# Swapping side chains on a minibinder for an archaeal LysR-type protein

The surface covered by this binder consisted of an exposed strand, the loops around it, and one largely hydrophobic face of a helix. It belonged to an archaeal HTH LysR-type domain-containing protein, and the binder was an 88-residue miniprotein.

Target sequence: MEHSKPHPAFKVWMETDDGYVFGPGVYSLLKRIMEVGTLKEAATELGMSYRYAWGLIKKAEDKLGEPLLTAHKGGRSGGGGAELTERGKQFLVEFQKLREQIIRVTQKNPQQFINGIVREIKLYPDKIEVIIRIDPGDRTRLKKGENVSIYKT

Starting binder: MEIPKINVGDYELLIFFDDDYLYILFSKKKKKGKNPLRVRLEISPDGEPNIIFPKPSNEGPFVFRDGNIELTFEKIREIFEIFKNFLS

The predicted pose of the binder on its target:
Amino acid sequence: MEHSKPHPAFKVWMETDDGYVFGPGVYSLLKRIMEVGTLKEAATELGMSYRYAWGLIKKAEDKLGEPLLTAHKGGRSGGGGAELTERGKQFLVEFQKLREQIIRVTQKNPQQFINGIVREIKLYPDKIEVIIRIDPGDRTRLKKGENVSIYKT
Amino acid sequence: MEIPKINVGDYELLIFFDDDYLYILFSKKKKKGKNPLRVRLEISPDGEPNIIFPKPSNEGPFVFRDGNIELTFEKIREIFEIFKNFLS
Repeated sequence: MEHSKPHPAFKVWMETDDGYVFGPGVYSLLKRIMEVGTLKEAATELGMSYRYAWGLIKKAEDKLGEPLLTAHKGGRSGGGGAELTERGKQFLVEFQKLREQIIRVTQKNPQQFINGIVREIKLYPDKIEVIIRIDPGDRTRLKKGENVSIYKT
Repeated sequence: MEIPKINVGDYELLIFFDDDYLYILFSKKKKKGKNPLRVRLEISPDGEPNIIFPKPSNEGPFVFRDGNIELTFEKIREIFEIFKNFLS
């Protein structure tokens, strides 16, 4: 459990009458494989056995009718590779968009975040002023006089 | 309690409450011998939810409200389109 208070959470997944097909588990595996290059290492980092992780991917591929990974054959394989197919990469992007769209629609007051770095804190007898450096591309997302909330990351 | 169901063509969206979780299930309508792929959304409430099930015609501005989550019929229609596009 993190330091903050509990807050509403959601999961989205695809299933059939026979159960889970594709959701947070397969999504996390594919995302991590893109980063580390092997299913074995991705599975280890996510706390899954290699066999279980492979089973999740295989089940998703069978139900989608397309491969999501290309496996390497032969040779030594301490780091035997697995690469996402183009379809696997596309599906990862599509699933992330789905998650973001659901978050936006379900929230009562959608939040817009601008990342920044506190550069200076000025203290006065009756107030404080905080100077935050932001990406120039975010300049038009703020207007003078707007109320904002600041969260530490 | 009664559970809203939205049908458009071959698709249905089912909304129900089970063991304190709100579920939204989107699928093609079942046909004999078919096991269609479905998209399931589970939302865990953050407290005591304020749930209003609208009567058939025109009462109640929302289906579910808890914490910073609010679902109206319009938002449920948006979720329908999001799931439809995702499965297309």

Every structure and outcome here came from computation, and none was checked at the bench. Each variant was built on and compared with the best design so far, called the reference. Swaps always refer to the binder.

1. Following leucine 25 to phenylalanine and phenylalanine 83 to leucine, the complex was predicted to be less stable. Strand residue Leu25 had only grazed the target's Glu15, while Phe83, on the binder's helix, had rested against target Leu98 and Ile102. The variant could not be placed reliably on the target. A smaller residue at 83 may have underfilled that patch, but either swap could have been responsible.

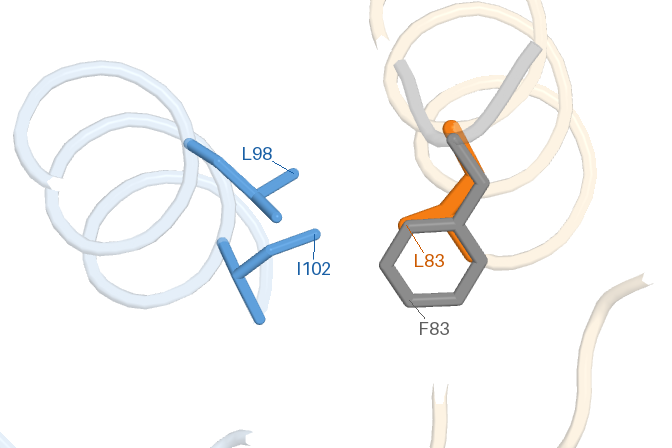
Phenylalanine 83 to leucine beside Leu98 and Ile102, with the old side chain gray, the new one orange and target residues blue. Each close-up shows one of several predicted models, with close polar atoms joined by dashes; the text follows the consensus of the predictions, so the two can differ.

2. For glycine 67 to aspartate, computed affinity declined from the reference. The backbone of this loop glycine had hydrogen-bonded to the target's Lys108. An acid might seem a natural partner for lysine, yet no trustworthy binding arrangement emerged. Perhaps the loop needed backbone angles that glycine adopts most easily.

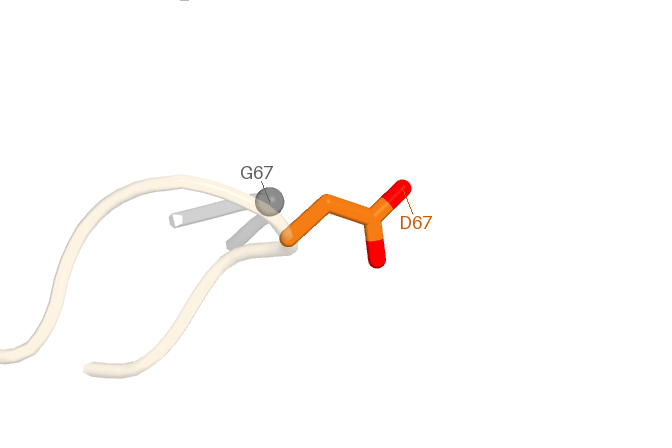
Glycine 67 to aspartate, with no target residue near enough to draw.

3. On this prediction, glutamate 42 to lysine with arginine 65 to glutamate would make binding weaker. Both sat on binder strands: Glu42 had paired its backbone with target Lys11 and touched Trp13, while Arg65 lay against the like-charged target Lys108. Any relief at 65 may have been outweighed by a new positive charge near Lys11, but the model was too uncertain to tell.

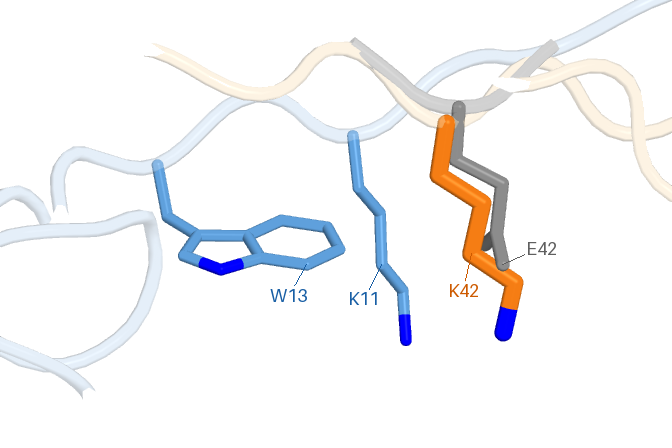
Glutamate 42 to lysine, shown with the target's Lys11 and Trp13.

4. The variant with leucine 25 to lysine was predicted to lower affinity. The nearby target Glu15 offered a possible salt bridge, but no credible complex formed in the model. Since both variants altering Leu25 fared worse, its role may have been to support the binder's own packing.

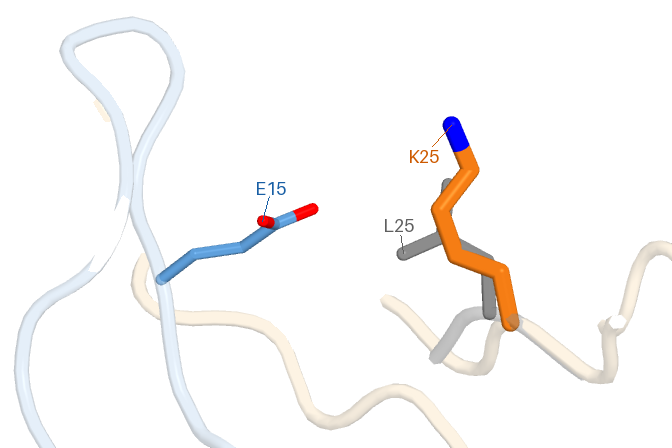
Leucine 25 to lysine near the target's Glu15.

5. After phenylalanine 86 to leucine, the modelled complex was less stable. Near the end of the binder's helix, the ring had nestled among target Met14, Phe91, Glu94, Phe95 and Leu98. Leucine kept the hydrophobic character but gave no dependable placement, suggesting that size or flatness mattered too.

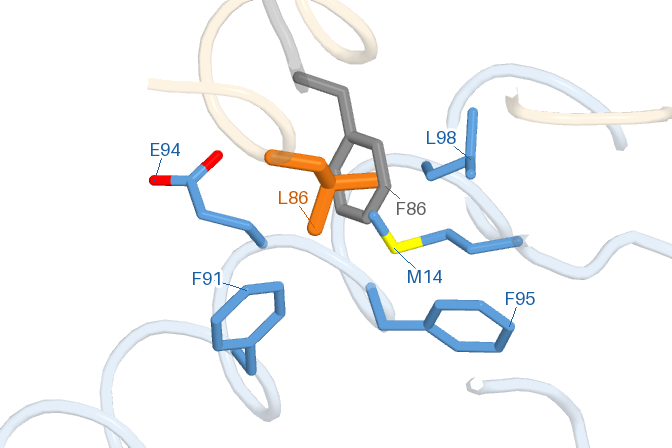
Phenylalanine 86 to leucine among the target's Met14, Phe91, Glu94, Phe95 and Leu98.

6. With phenylalanine 86 to isoleucine, predicted affinity fell below the reference. The binder's position on the target was again unresolved. Like leucine, this smaller, branched side chain probably could not span the pocket as the ring had.

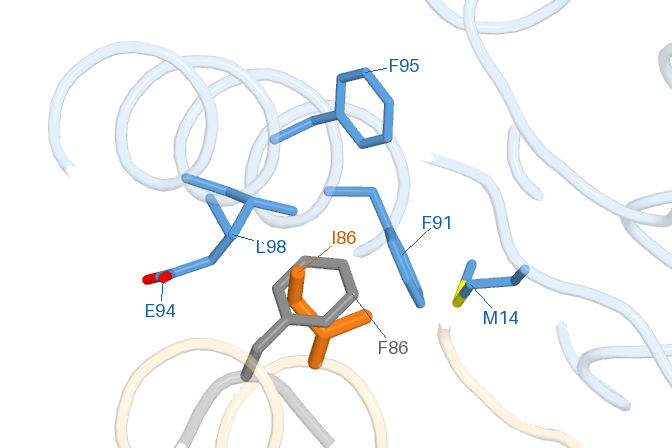
Phenylalanine 86 to isoleucine, with target Met14, Phe91, Glu94, Phe95 and Leu98.

7. Proline 61 to arginine together with isoleucine 69 to methionine was predicted to make binding much stronger. Loop position 61 had no lasting target contact before or after. On its strand, Ile69 had touched target Pro8 and Thr106, whereas Met69 lay against Ala9. Elsewhere, binder Asn35 lost its packing on target Thr16, and binder Ile79 lost touch with target Ile102. These shifts did not explain so large a gain, and neither swap could be credited alone. Both entered the reference.

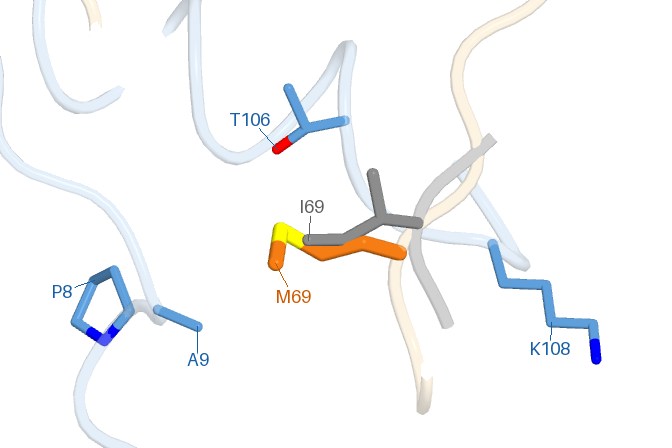
Isoleucine 69 to methionine, with the target's Pro8, Ala9, Thr106 and Lys108.

8. The isoleucine 79 to leucine variant was computed to enhance affinity. In the reference, this helix residue had touched only target Val105; leucine reached Ile102 as well. Moving the branch point outward probably gave a closer hydrophobic fit, and leucine also tends to suit helices better. This became the new reference.

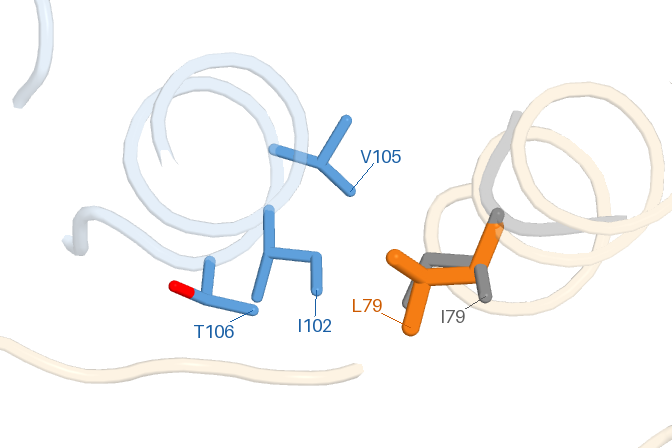
Isoleucine 79 to leucine facing the target's Ile102, Val105 and Thr106.

9. Following serine 44 to threonine, the predicted complex was about equally stable. Both versions of this loop residue formed a backbone hydrogen bond with the backbone of target Ala9, so the extra methyl group apparently had little to do. Serine stayed.

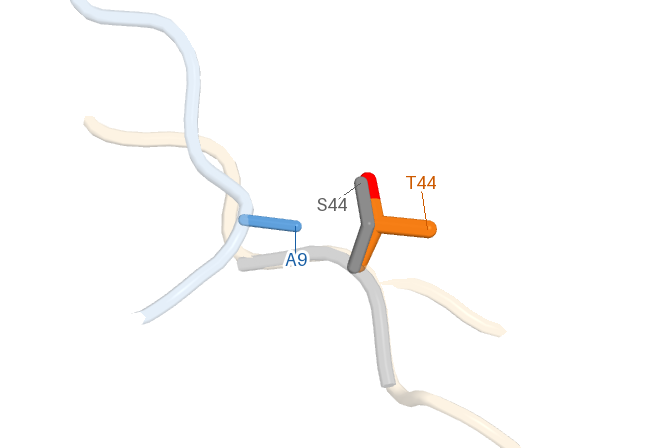
Serine 44 to threonine next to the target's Ala9.

10. For asparagine 35 to tyrosine plus arginine 38 to tyrosine, modelled affinity dropped far below the reference. Loop residue Asn35 had hydrogen-bonded to target Asp17 and Asp18, and strand residue Arg38 had formed salt bridges with target Glu15 and Asp17. The variant found no convincing placement. Bulky, uncharged rings were likely poor partners for this acidic patch, though the swaps were not tested separately.

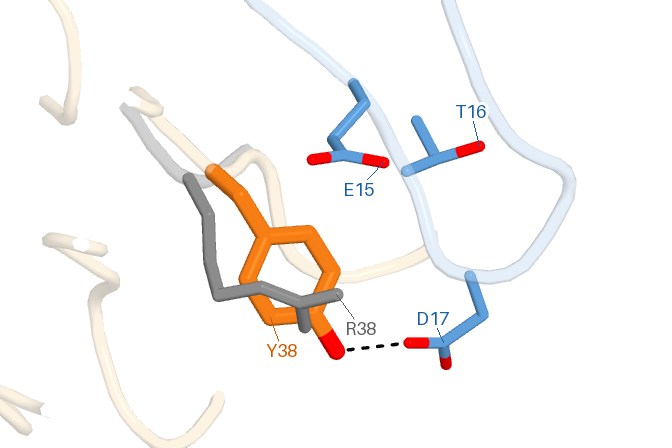
Arginine 38 to tyrosine beside the target's Glu15, Thr16 and Asp17.

11. On this prediction, phenylalanine 83 to tryptophan would make binding much weaker. Phenylalanine had fitted against target Leu98 and Ile102, but tryptophan left the complex poorly defined. The larger ring may have crowded the helices. Together with the earlier leucine variant, this tentatively suggested a narrow size preference.

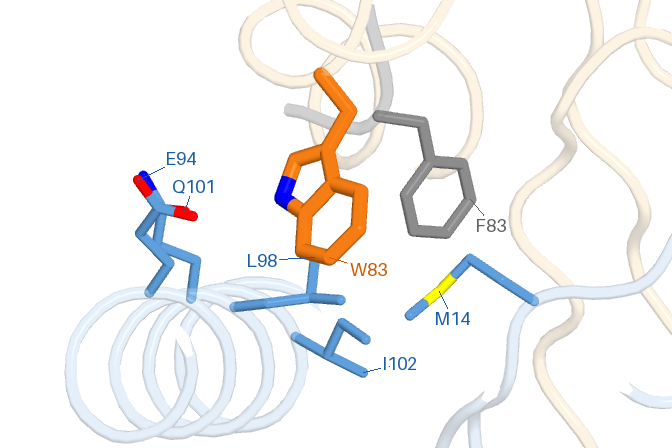
Phenylalanine 83 to tryptophan, laid onto the earlier design's pose, with target Met14, Glu94, Leu98, Gln101 and Ile102.

12. The variant combining isoleucine 43 to phenylalanine and phenylalanine 86 to tyrosine was predicted to lower affinity. Strand residue 43 went from brushing target Ala9 and Phe10 to packing against Pro8, Phe10 and Thr106, and binder Leu79 also reached Thr106. Tyr86 kept target Met14, Glu94 and Leu98 but lost Phe95. The added contacts did not add up to a better design.

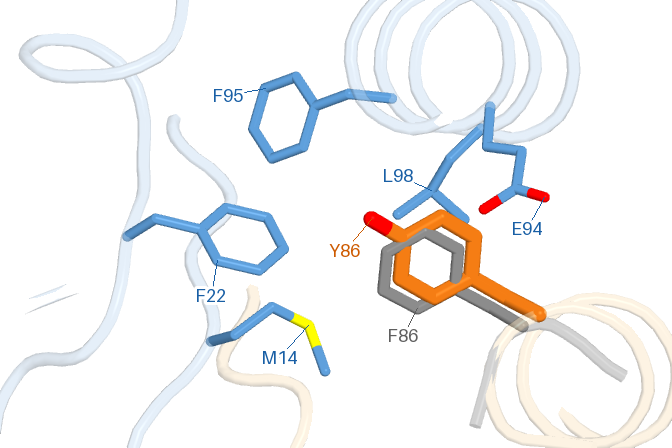
Phenylalanine 86 to tyrosine among the target's Met14, Phe22, Glu94, Phe95 and Leu98.

13. After proline 36 to alanine and glycine 67 to serine, the computed complex was far less stable. Loop position 36 only skimmed target Glu15 and Thr16 either way, while Ser67 lost the backbone hydrogen bond to target Lys108. That echoed the aspartate result, although losing proline's rigidity could also have contributed.

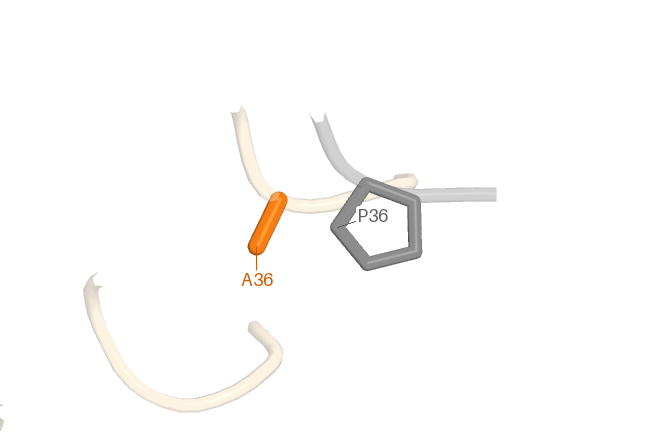
Proline 36 to alanine, with no target residue within drawing range.

14. With lysine 75 to glutamine, predicted affinity declined steeply. This helix lysine had leaned on target Val105 and hydrogen-bonded to the backbone of Gln107. The shorter glutamine still touched Val105 but bonded to that residue's backbone instead. Binder Asn68 and Glu70 also lost their backbone bonds to target Lys108 and Thr106, respectively, so lysine may have held that whole stretch in register.

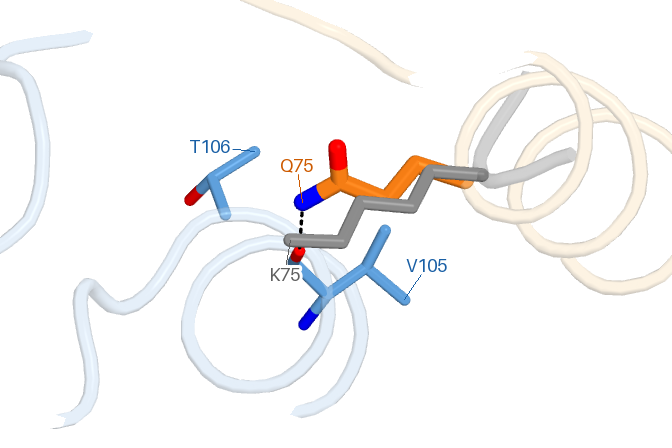
Lysine 75 to glutamine near target Val105 and Thr106, with the old binder laid onto the new pose.

15. Phenylalanine 86 to tyrosine, on its own, was expected to make binding weaker. The ring kept target Met14 and Leu98 but lost Glu94 and Phe95, while binder Asp66 picked up target Pro8. This swap alone could therefore have accounted for the decline in variant 12. With leucine and isoleucine also disfavored, the pocket seemed to prefer an aromatic ring without a hydroxyl.

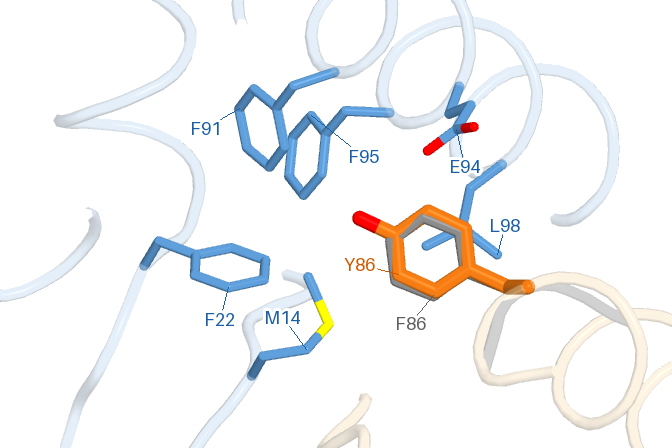
Phenylalanine 86 to tyrosine, with target Met14, Phe22, Phe91, Glu94, Phe95 and Leu98.

The best design overall was variant 8, carrying proline 61 to arginine, isoleucine 69 to methionine and isoleucine 79 to leucine. It was predicted to bind far better than the start, with a confidently modelled interface in which Met69 rested on target Thr106.

Final binder: MEIPKINVGDYELLIFFDDDYLYILFSKKKKKGKNPLRVRLEISPDGEPNIIFPKPSNEGRFVFRDGNMELTFEKIRELFEIFKNFLS

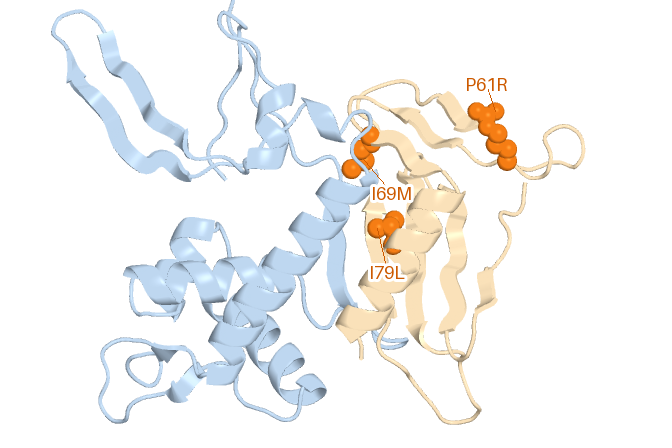
The final complex, with the target pale blue, the binder pale orange and side chains that differ from the start as orange spheres.

Against the target's helix, the predictions favored closely fitted hydrophobic side chains: leucine at binder position 79 and phenylalanine at 83 and 86. They disfavored tryptophan at 83, and smaller aliphatic residues or tyrosine at 86. Just beyond that helix, they favored keeping Gly67 and Lys75, alongside the backbone bonds from Asn68 and Glu70. Arg61 and Met69 were favored as a pair.

Along the target's strand, the preferred models paired backbones through binder positions 38, 40, 42 and 44, the last accepting serine or threonine. They met the target's acidic Glu15, Asp17 and Asp18 with the binder's basic Lys30, Arg38 and Arg40 and polar Asn35. The predictions argued against putting tyrosines at 35 and 38 together, and against adding a charge at 25 or 67 simply because an opposite one lay nearby.